# Mutations in a minibinder against a bacterial putative pre-16S rRNA nuclease

The target is a putative pre-16S rRNA nuclease from bacteria.

Target sequence: MPEGFERGVRMGVDVGQVRVGIALTDPDCVLATPHQTLKRDTNPRKAFDVKIITRLCEERDVVTVYVGLPLSLDGAENRSTQMARDYAAALVRRLGSRGCTTAVRLVDERLSTVAGHRALWDSGISRRHHMDKVDQAAAVTFLQSAVEQGLRTGAEPGDPVQG

Starting binder sequence: MSEEIIKLFKENKVAKMLKYGLKEEARKVLRKVLKLMRDEGLSQQAALDWAQDNADELFGGAVEEDDAGDVLFALQQFVADYFANQ

The predicted pose of the binder on its target:
């Protein structure tokens, strides 16, 4: 396939109604690690979460953002699926308005594990702090899977997003 | 706490310091701000959330809307650095 999987930092974004979890890789895509949890900002005039993600992409020279697509077990779309698609589109628009060449792609979250959520919950971490860590863990999980697939296949995983 | 921090930001023009990359000047003021947050018991995540929640008040009138995201990003980096060293 023509494009290949070019070297450079990747970002994973797990979109929730309240929180947005962010993970990043190293430039060689060896390891995905948690980075930050943002509050979801649904006010389109403000959209500080989208603005922070965009600036982070500029700062770290991010090649691709993978937004997790939460499909039902049978592959059906639902409200969370549409929310992720809308968020990815908002990211594309903000990146474009800033002249940033970072690509945005939707990746299937069904390979994500709930083990991180259960472990944090069992440790007695506060519910709020628990949910923050779960969002980052989800982003790390599918980001790691995505970059491993990219390295194995030589092609960007997921589906490209239009603004 | 919030009123005191907002006052410090505006009196010292911290939003503009962050916009123009005056890191050492900003750090001097922000150490006071971040100490107040930590002394009040805020976690790192709570301080990051507070910065996001109060961005309009902190930056309004001092920087343009298009720049506010960059200024918030810079502020959140100082928050993260402070709590990592404590």
């Amino acid at each position: 396939m023509p494009e290949g999987f070019e070297r450079g930092v990747r970002m994973g974004v797990d979109v929730g109604q309240v929180r947005v979890g962010i993970a990043l890789t190293d430039p060689d895509c060896v390891l995905a690690t948690p980075h930050q949890t943002l509050k979801r900002d649904t006010n389109p005039r403000k959209a500080f979460d989208v603005k922070i993600i965009t600036r982070l992409c500029e700062e770290r020279d991010v090649v691709t953002v993978y937004v997790g697509l939460p499909l039902s077990l049978d592959g059906a779309e639902n409200r969370s699926t549409q929310m992720a698609r809308d968020y990815a589109a908002a990211l594309v628009r903000r990146l474009g308005s800033r002249g940033c060449t970072t690509a945005v792609r939707l990746v299937d979250e069904r390979l994500s594990t709930v083990a991180g959520h259960r472990a944090l919950w069992d440790s007695g971490i506060s519910r709020r702090h628990h949910m923050d860590k779960v969002d980052q863990a989800a982003a790390v999980t599918f980001l790691q899977s995505a970059v491993e697939q990219g390295l194995r296949t030589g092609a960007e995983p997921g589906d490209p997003v239009q603004g | 706490m919030s009123e005191e921090i907002i006052k410090l930001f505006k009196e010292n023009k911290v939003a503009k310091m962050l916009k123009y990359g005056l890191k050492e000047e900003a750090r001097k003021v922000l150490r006071k701000v971040l100490k107040l947050m930590r002394d009040e018991g805020l976690s790192q995540q709570a301080a990051l959330d507070w910065a996001q929640d109060n961005a309009d008040e902190l930056f309004g009138g001092a920087v343009e809307e298009d720049d506010a995201g960059d200024v918030l990003f810079a502020l959140q980096q100082f928050v993260a650095d402070y709590f990592a060293n404590q």

All structures here are computed rather than measured, so every effect on binding is a prediction.

## Design 1: Q52W

Gln52, in the binder's helix 4, hydrogen-bonds to the backbone of target Lys39 and rests against that lysine and Phe48. Does the Q52W variant lose affinity for the target?

Prediction: Yes, a great deal of affinity is lost, and the starting sequence remains the baseline.

No reliable bound arrangement emerges. Tryptophan probably cannot reproduce the amide's backbone bond, and its rings may be too bulky for the space.

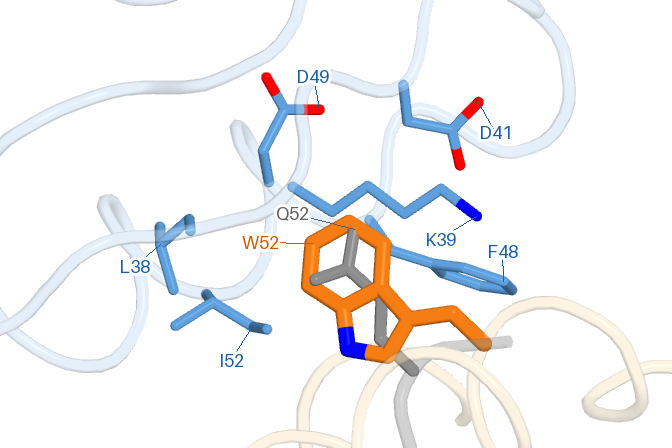
Q52W near target Leu38, Lys39, Phe48 and Ile52, with the old side chain in gray, the new one in orange and target residues in blue. The close-ups each come from a single predicted structure, whose polar contacts are dashed; only those that persist from model to model count as bonds in the text.

## Design 2: D53R

Binder Asp53, in helix 4, lies against target Lys39 and forms a salt bridge with it. True or false: with D53R, the binder no longer binds as well as the baseline.

Prediction: True, it binds far less well. Asp53 stays.

The binder can no longer be placed on the target with confidence. Reversing the charge likely turns attraction to Lys39 into repulsion.

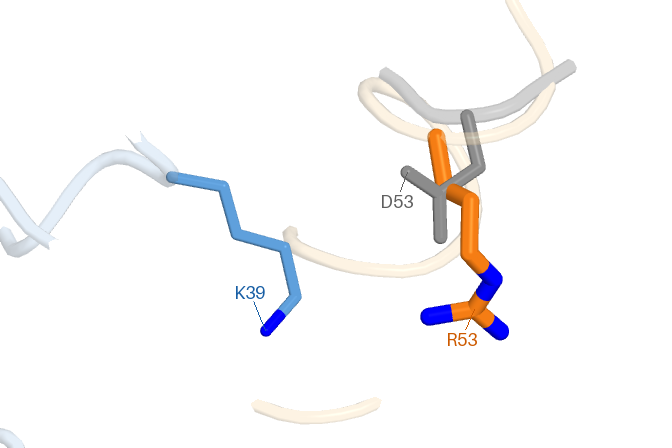
D53R beside target Lys39.

## Design 3: L42Y

Leu42 sits in a binder loop and makes no lasting contact with the target. Does L42Y make this a weaker binder?

Prediction: No, binding is essentially unchanged, and the baseline keeps Leu42.

Tyrosine does not engage the target either, so its ring and hydroxyl presumably have nothing to add.

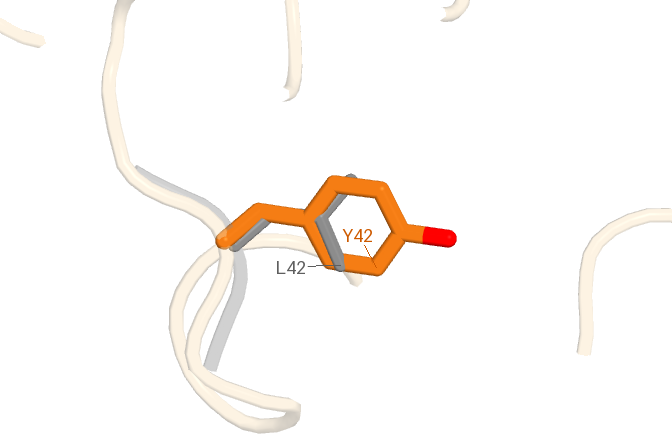
L42Y, with no target residue near enough to show.

## Design 4: L72I

Leu72, in the binder's helix 5, nestles against target Phe48 and Ile52. Is the L72I variant worth synthesizing if the goal is tighter binding?

Prediction: No, it probably binds worse. Leu72 is retained.

Isoleucine touches the same partners, but binder Phe73 loses contact with target Ile52. Binder Gln52 now reaches Ile52 and binder Asp70 pairs with target Arg55, without making up the difference. Branching nearer the backbone may disturb the fit of this hydrophobic patch.

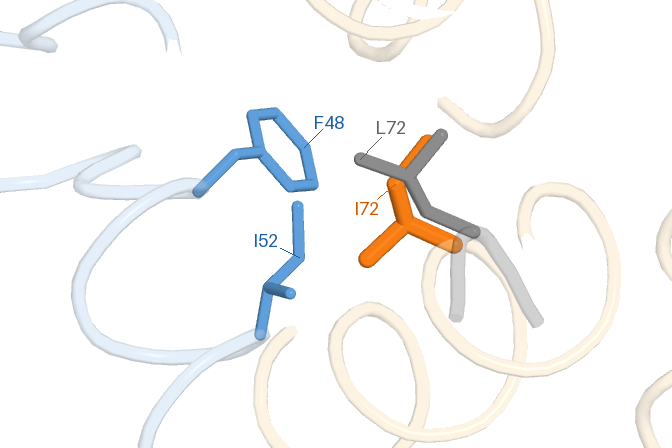
L72I with target Phe48 and Ile52.

## Design 5: Q45N

Binder Gln45, in helix 4, hydrogen-bonds to the backbone of target Thr37 and touches Asp132. Does Q45N weaken or strengthen binding?

Prediction: It weakens binding, so the mutation is dropped.

Asn45 hydrogen-bonds to target Asp132 instead of Thr37. With one methylene fewer, the amide seems unable to reach the backbone, and the new bond appears to be a poor substitute.

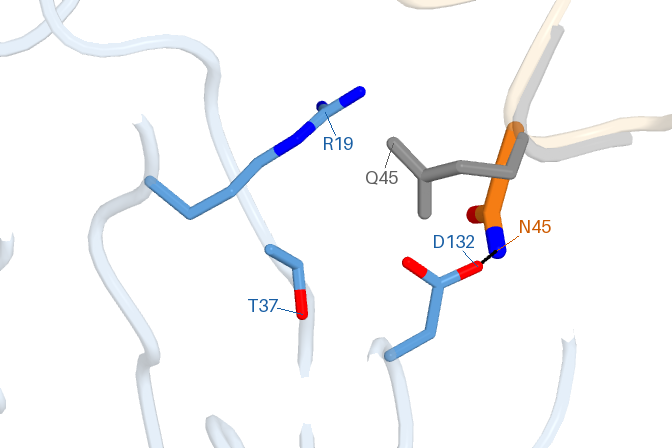
Q45N among target Arg19, Thr37 and Asp132.

## Design 6: Q76H

In helix 5, binder Gln76 forms a hydrogen bond with target Gln36. Does the Q76H variant lose affinity?

Prediction: Yes, affinity is lost, and Gln76 stays.

Histidine keeps the bond to Gln36, but binder Ala68 parts from target Phe48, and binder Phe73 from target Ile52. Accommodating the stiffer ring may shift the helix at the expense of its hydrophobic contacts.

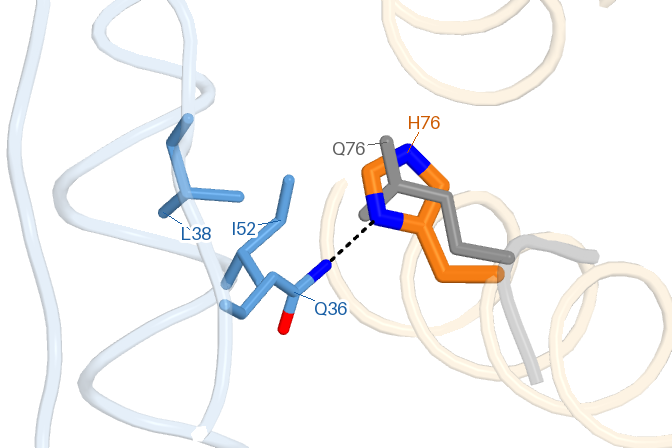
Q76H with target Gln36, Leu38 and Ile52.

## Design 7: D66E

Binder Asp66, in helix 5, makes a salt bridge with target Arg94. True or false: with D66E, the binder no longer matches the baseline's affinity.

Prediction: True, it binds less well. The baseline keeps Asp66.

Glu66 only grazes Arg94. The charge is the same, so the extra length probably carries the carboxylate out of position for pairing.

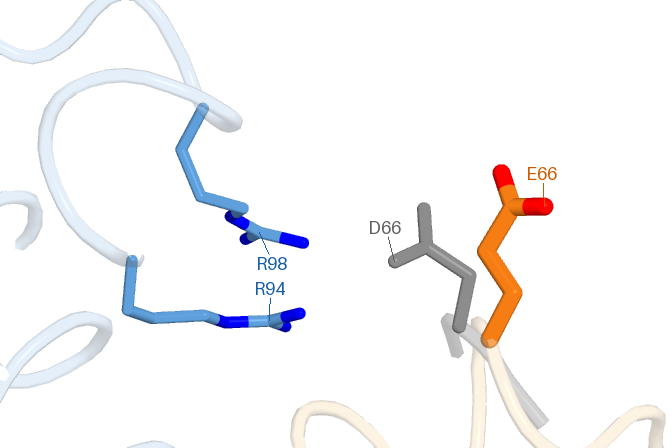
D66E near target Arg94 and Arg98.

## Design 8: G69L

Gly69, in the binder's helix 5, lightly brushes target Phe48, Lys51 and Ile52. Does G69L make this a weaker binder?

Prediction: Yes, a much weaker one. Gly69 remains.

The model finds no trustworthy way to seat this variant. Glycine's lack of a side chain probably lets the helix lie close to the target, and leucine would wedge the surfaces apart despite having hydrophobic neighbors.

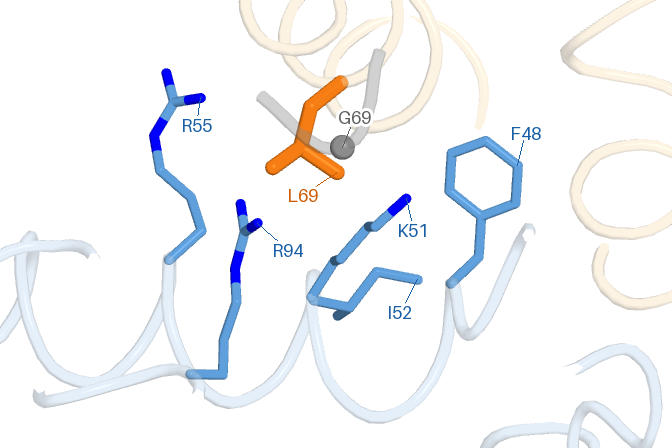
G69L with target Phe48, Lys51, Ile52, Arg55 and Arg94.

## Design 9: A46G

Binder Ala46 lies in helix 4 and has no consistent partner on the target. Is A46G worth synthesizing for tighter binding?

Prediction: Probably not; binding looks unchanged, and Ala46 is kept.

Glycine also lacks a partner. A salt bridge appears elsewhere, between binder Asp66 and target Arg98, but brings no evident net benefit.

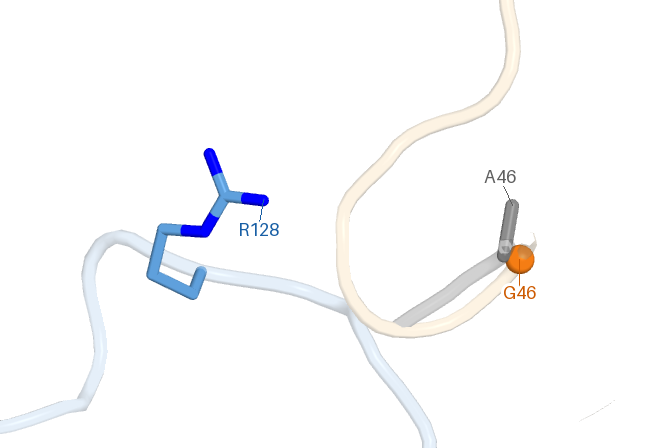
A46G near target Arg128.

## Design 10: D49E

Binder Asp49, in helix 4, forms a salt bridge with target Arg19 and leans on Lys39. Does D49E weaken or strengthen binding?

Prediction: It weakens binding, and the baseline stands.

Glu49 holds on to neither target residue. As at binder position 66, the distance between carboxylate and backbone seems to matter along with the charge.

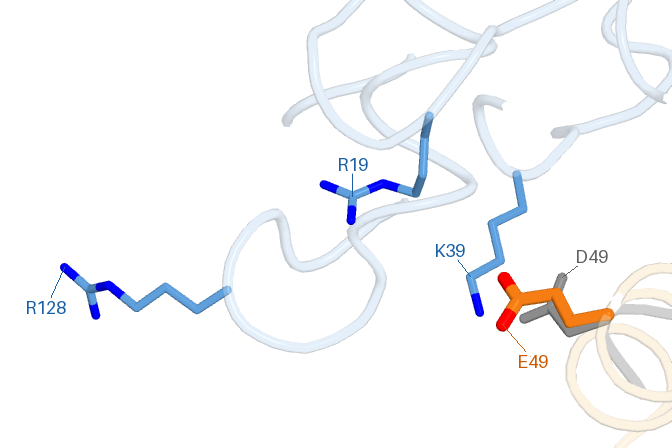
D49E with target Arg19, Lys39 and Arg128.

## Design 11: Q45T

The baseline still has Gln45 in helix 4, bonded to the backbone of target Thr37 and in contact with Asp132. Does the Q45T variant lose affinity?

Prediction: Yes, affinity falls, so Gln45 stays.

Thr45 misses Thr37 and only skims Asp132, while binder Gln52 no longer rests against target Lys39. Both threonine and asparagine are polar but shorter than glutamine, which suggests that reach is what this position needs.

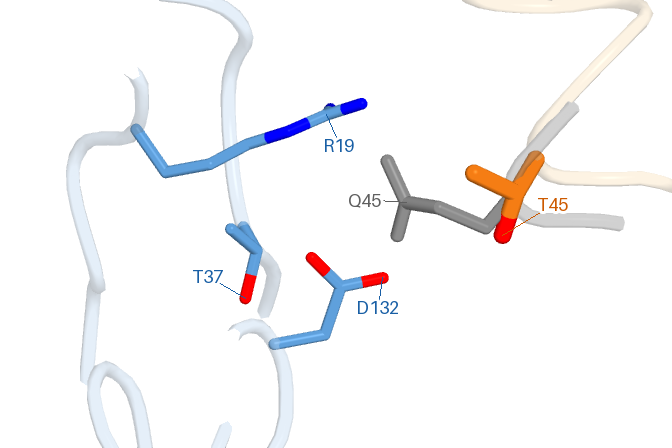
Q45T among target Arg19, Thr37 and Asp132.

## Design 12: F78M

Phe78 belongs to the binder's helix 5 but makes no sustained contact with the target. True or false: with F78M, the binder no longer binds as well as the baseline.

Prediction: False; it binds about as well. The mutation is not carried forward.

Methionine likewise stays out of the interface, and one large hydrophobic side chain can apparently stand in for another here.

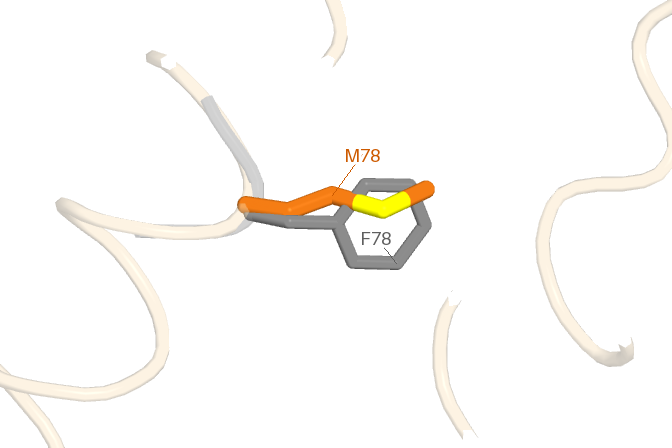
F78M, with no target residue within drawing distance.

## Design 13: V79I

Binder Val79, also in helix 5, has no persistent contact with the target. Does V79I make this a weaker binder?

Prediction: No, a stronger one. The V79I variant becomes the baseline.

Ile79 has no persistent target contact either, so the contacts do not explain the gain. The extra methylene might steady the helix or improve the binder's own packing, but that is conjecture.

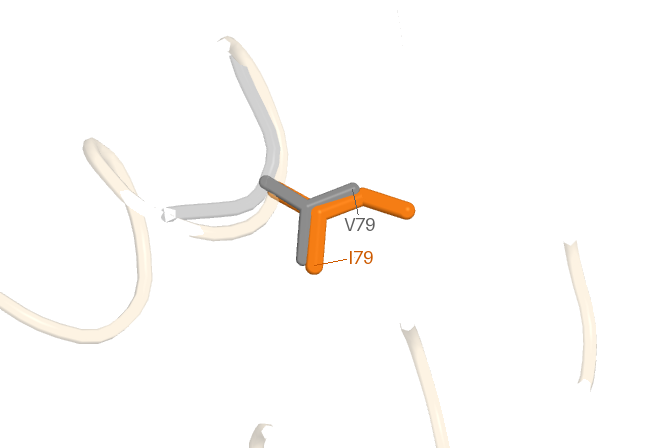
V79I, with no target residue close enough to appear.

## Design 14: D49T

In the baseline carrying V79I, Asp49 of helix 4 still pairs with target Arg19 and touches Lys39. Is a variant that adds D49T worth synthesizing for tighter binding?

Prediction: No, it probably binds worse. Asp49 is retained.

Thr49 finds no stable partner. Binder Gln45 settles against target Thr37, but binder Asp53 loses its packing against target Lys39, and binder Asp66 its backbone hydrogen bond with target Arg94. Threonine lacks the charge and glutamate has a different length, so the site likely needs both features of aspartate.

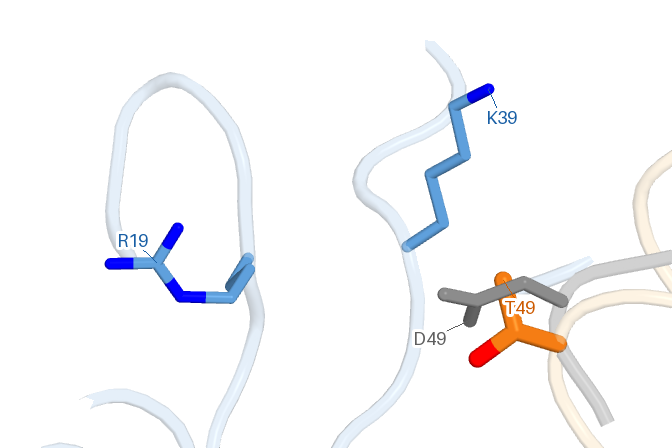
D49T beside target Arg19 and Lys39.

## Design 15: A68D

Ala68, in the binder's helix 5, sits against target Phe48. Does adding A68D to the V79I baseline weaken or strengthen binding?

Prediction: It strengthens binding greatly, and A68D joins the baseline.

Asp68 keeps the Phe48 contact and adds a salt bridge to target Lys51. Binder Glu65 also gains a salt bridge, to target Arg45. Aspartate appears compact enough to fit beside the aromatic ring while bringing negative charge to a positively charged stretch of the target.

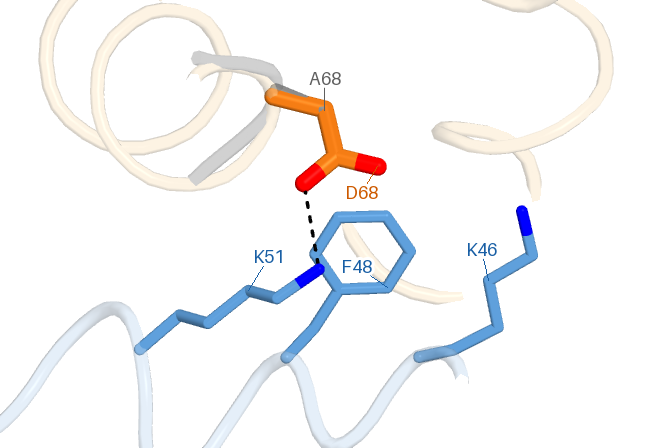
A68D with target Lys46, Phe48 and Lys51.

## A68D/V79I and what the target wants

The best design overall is A68D/V79I, which has a confidently modeled interface and is predicted to bind far better than the starting binder.

Final binder sequence: MSEEIIKLFKENKVAKMLKYGLKEEARKVLRKVLKLMRDEGLSQQAALDWAQDNADELFGGAVEEDDDGDVLFALQQFIADYFANQ

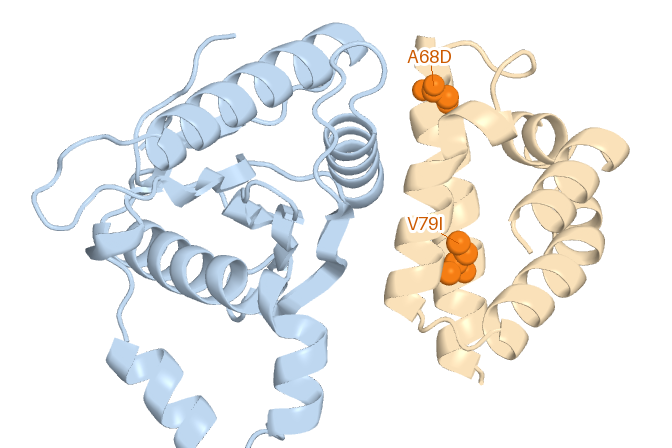
The whole final complex, with the target in pale blue, the binder in pale orange and the A68D/V79I side chains as orange spheres.

The predictions favor acidic side chains on binder helices 4 and 5, facing the target's lysines and arginines. Binder Asp49, Asp53 and Asp56 pair with target Arg19, Lys39 and Lys46, respectively. Along helix 5, Glu65 meets target Arg45 and Lys46, Asp66 meets Arg94, Asp68 meets Lys51, and Asp70 meets Arg55 and Arg98, although it also lies near the like-charged target Glu58.

Among these charges lies a close-fitting hydrophobic patch, where binder Leu72 and Phe73 cover target Phe48, Ile52 and Leu56, and binder Gly69 seems to allow a close approach. Glutamines supply the hydrogen bonds: binder Gln45 and Gln52 reach the target backbone at Thr37 and Lys39, and binder Gln76 reaches target Gln36. Outside the contacts, the predictions prefer isoleucine to valine at binder position 79 and are indifferent to the mutations tried at 42, 46 and 78.

The largest predicted losses come from added bulk at binder positions 52 and 69 and a positive charge at 53. The predictions also argue against shortening Gln45, lengthening Asp49 or Asp66, removing the charge at 49, or reshaping Leu72 or Gln76. On this surface, even a chemically similar side chain appears to need the matching length and shape.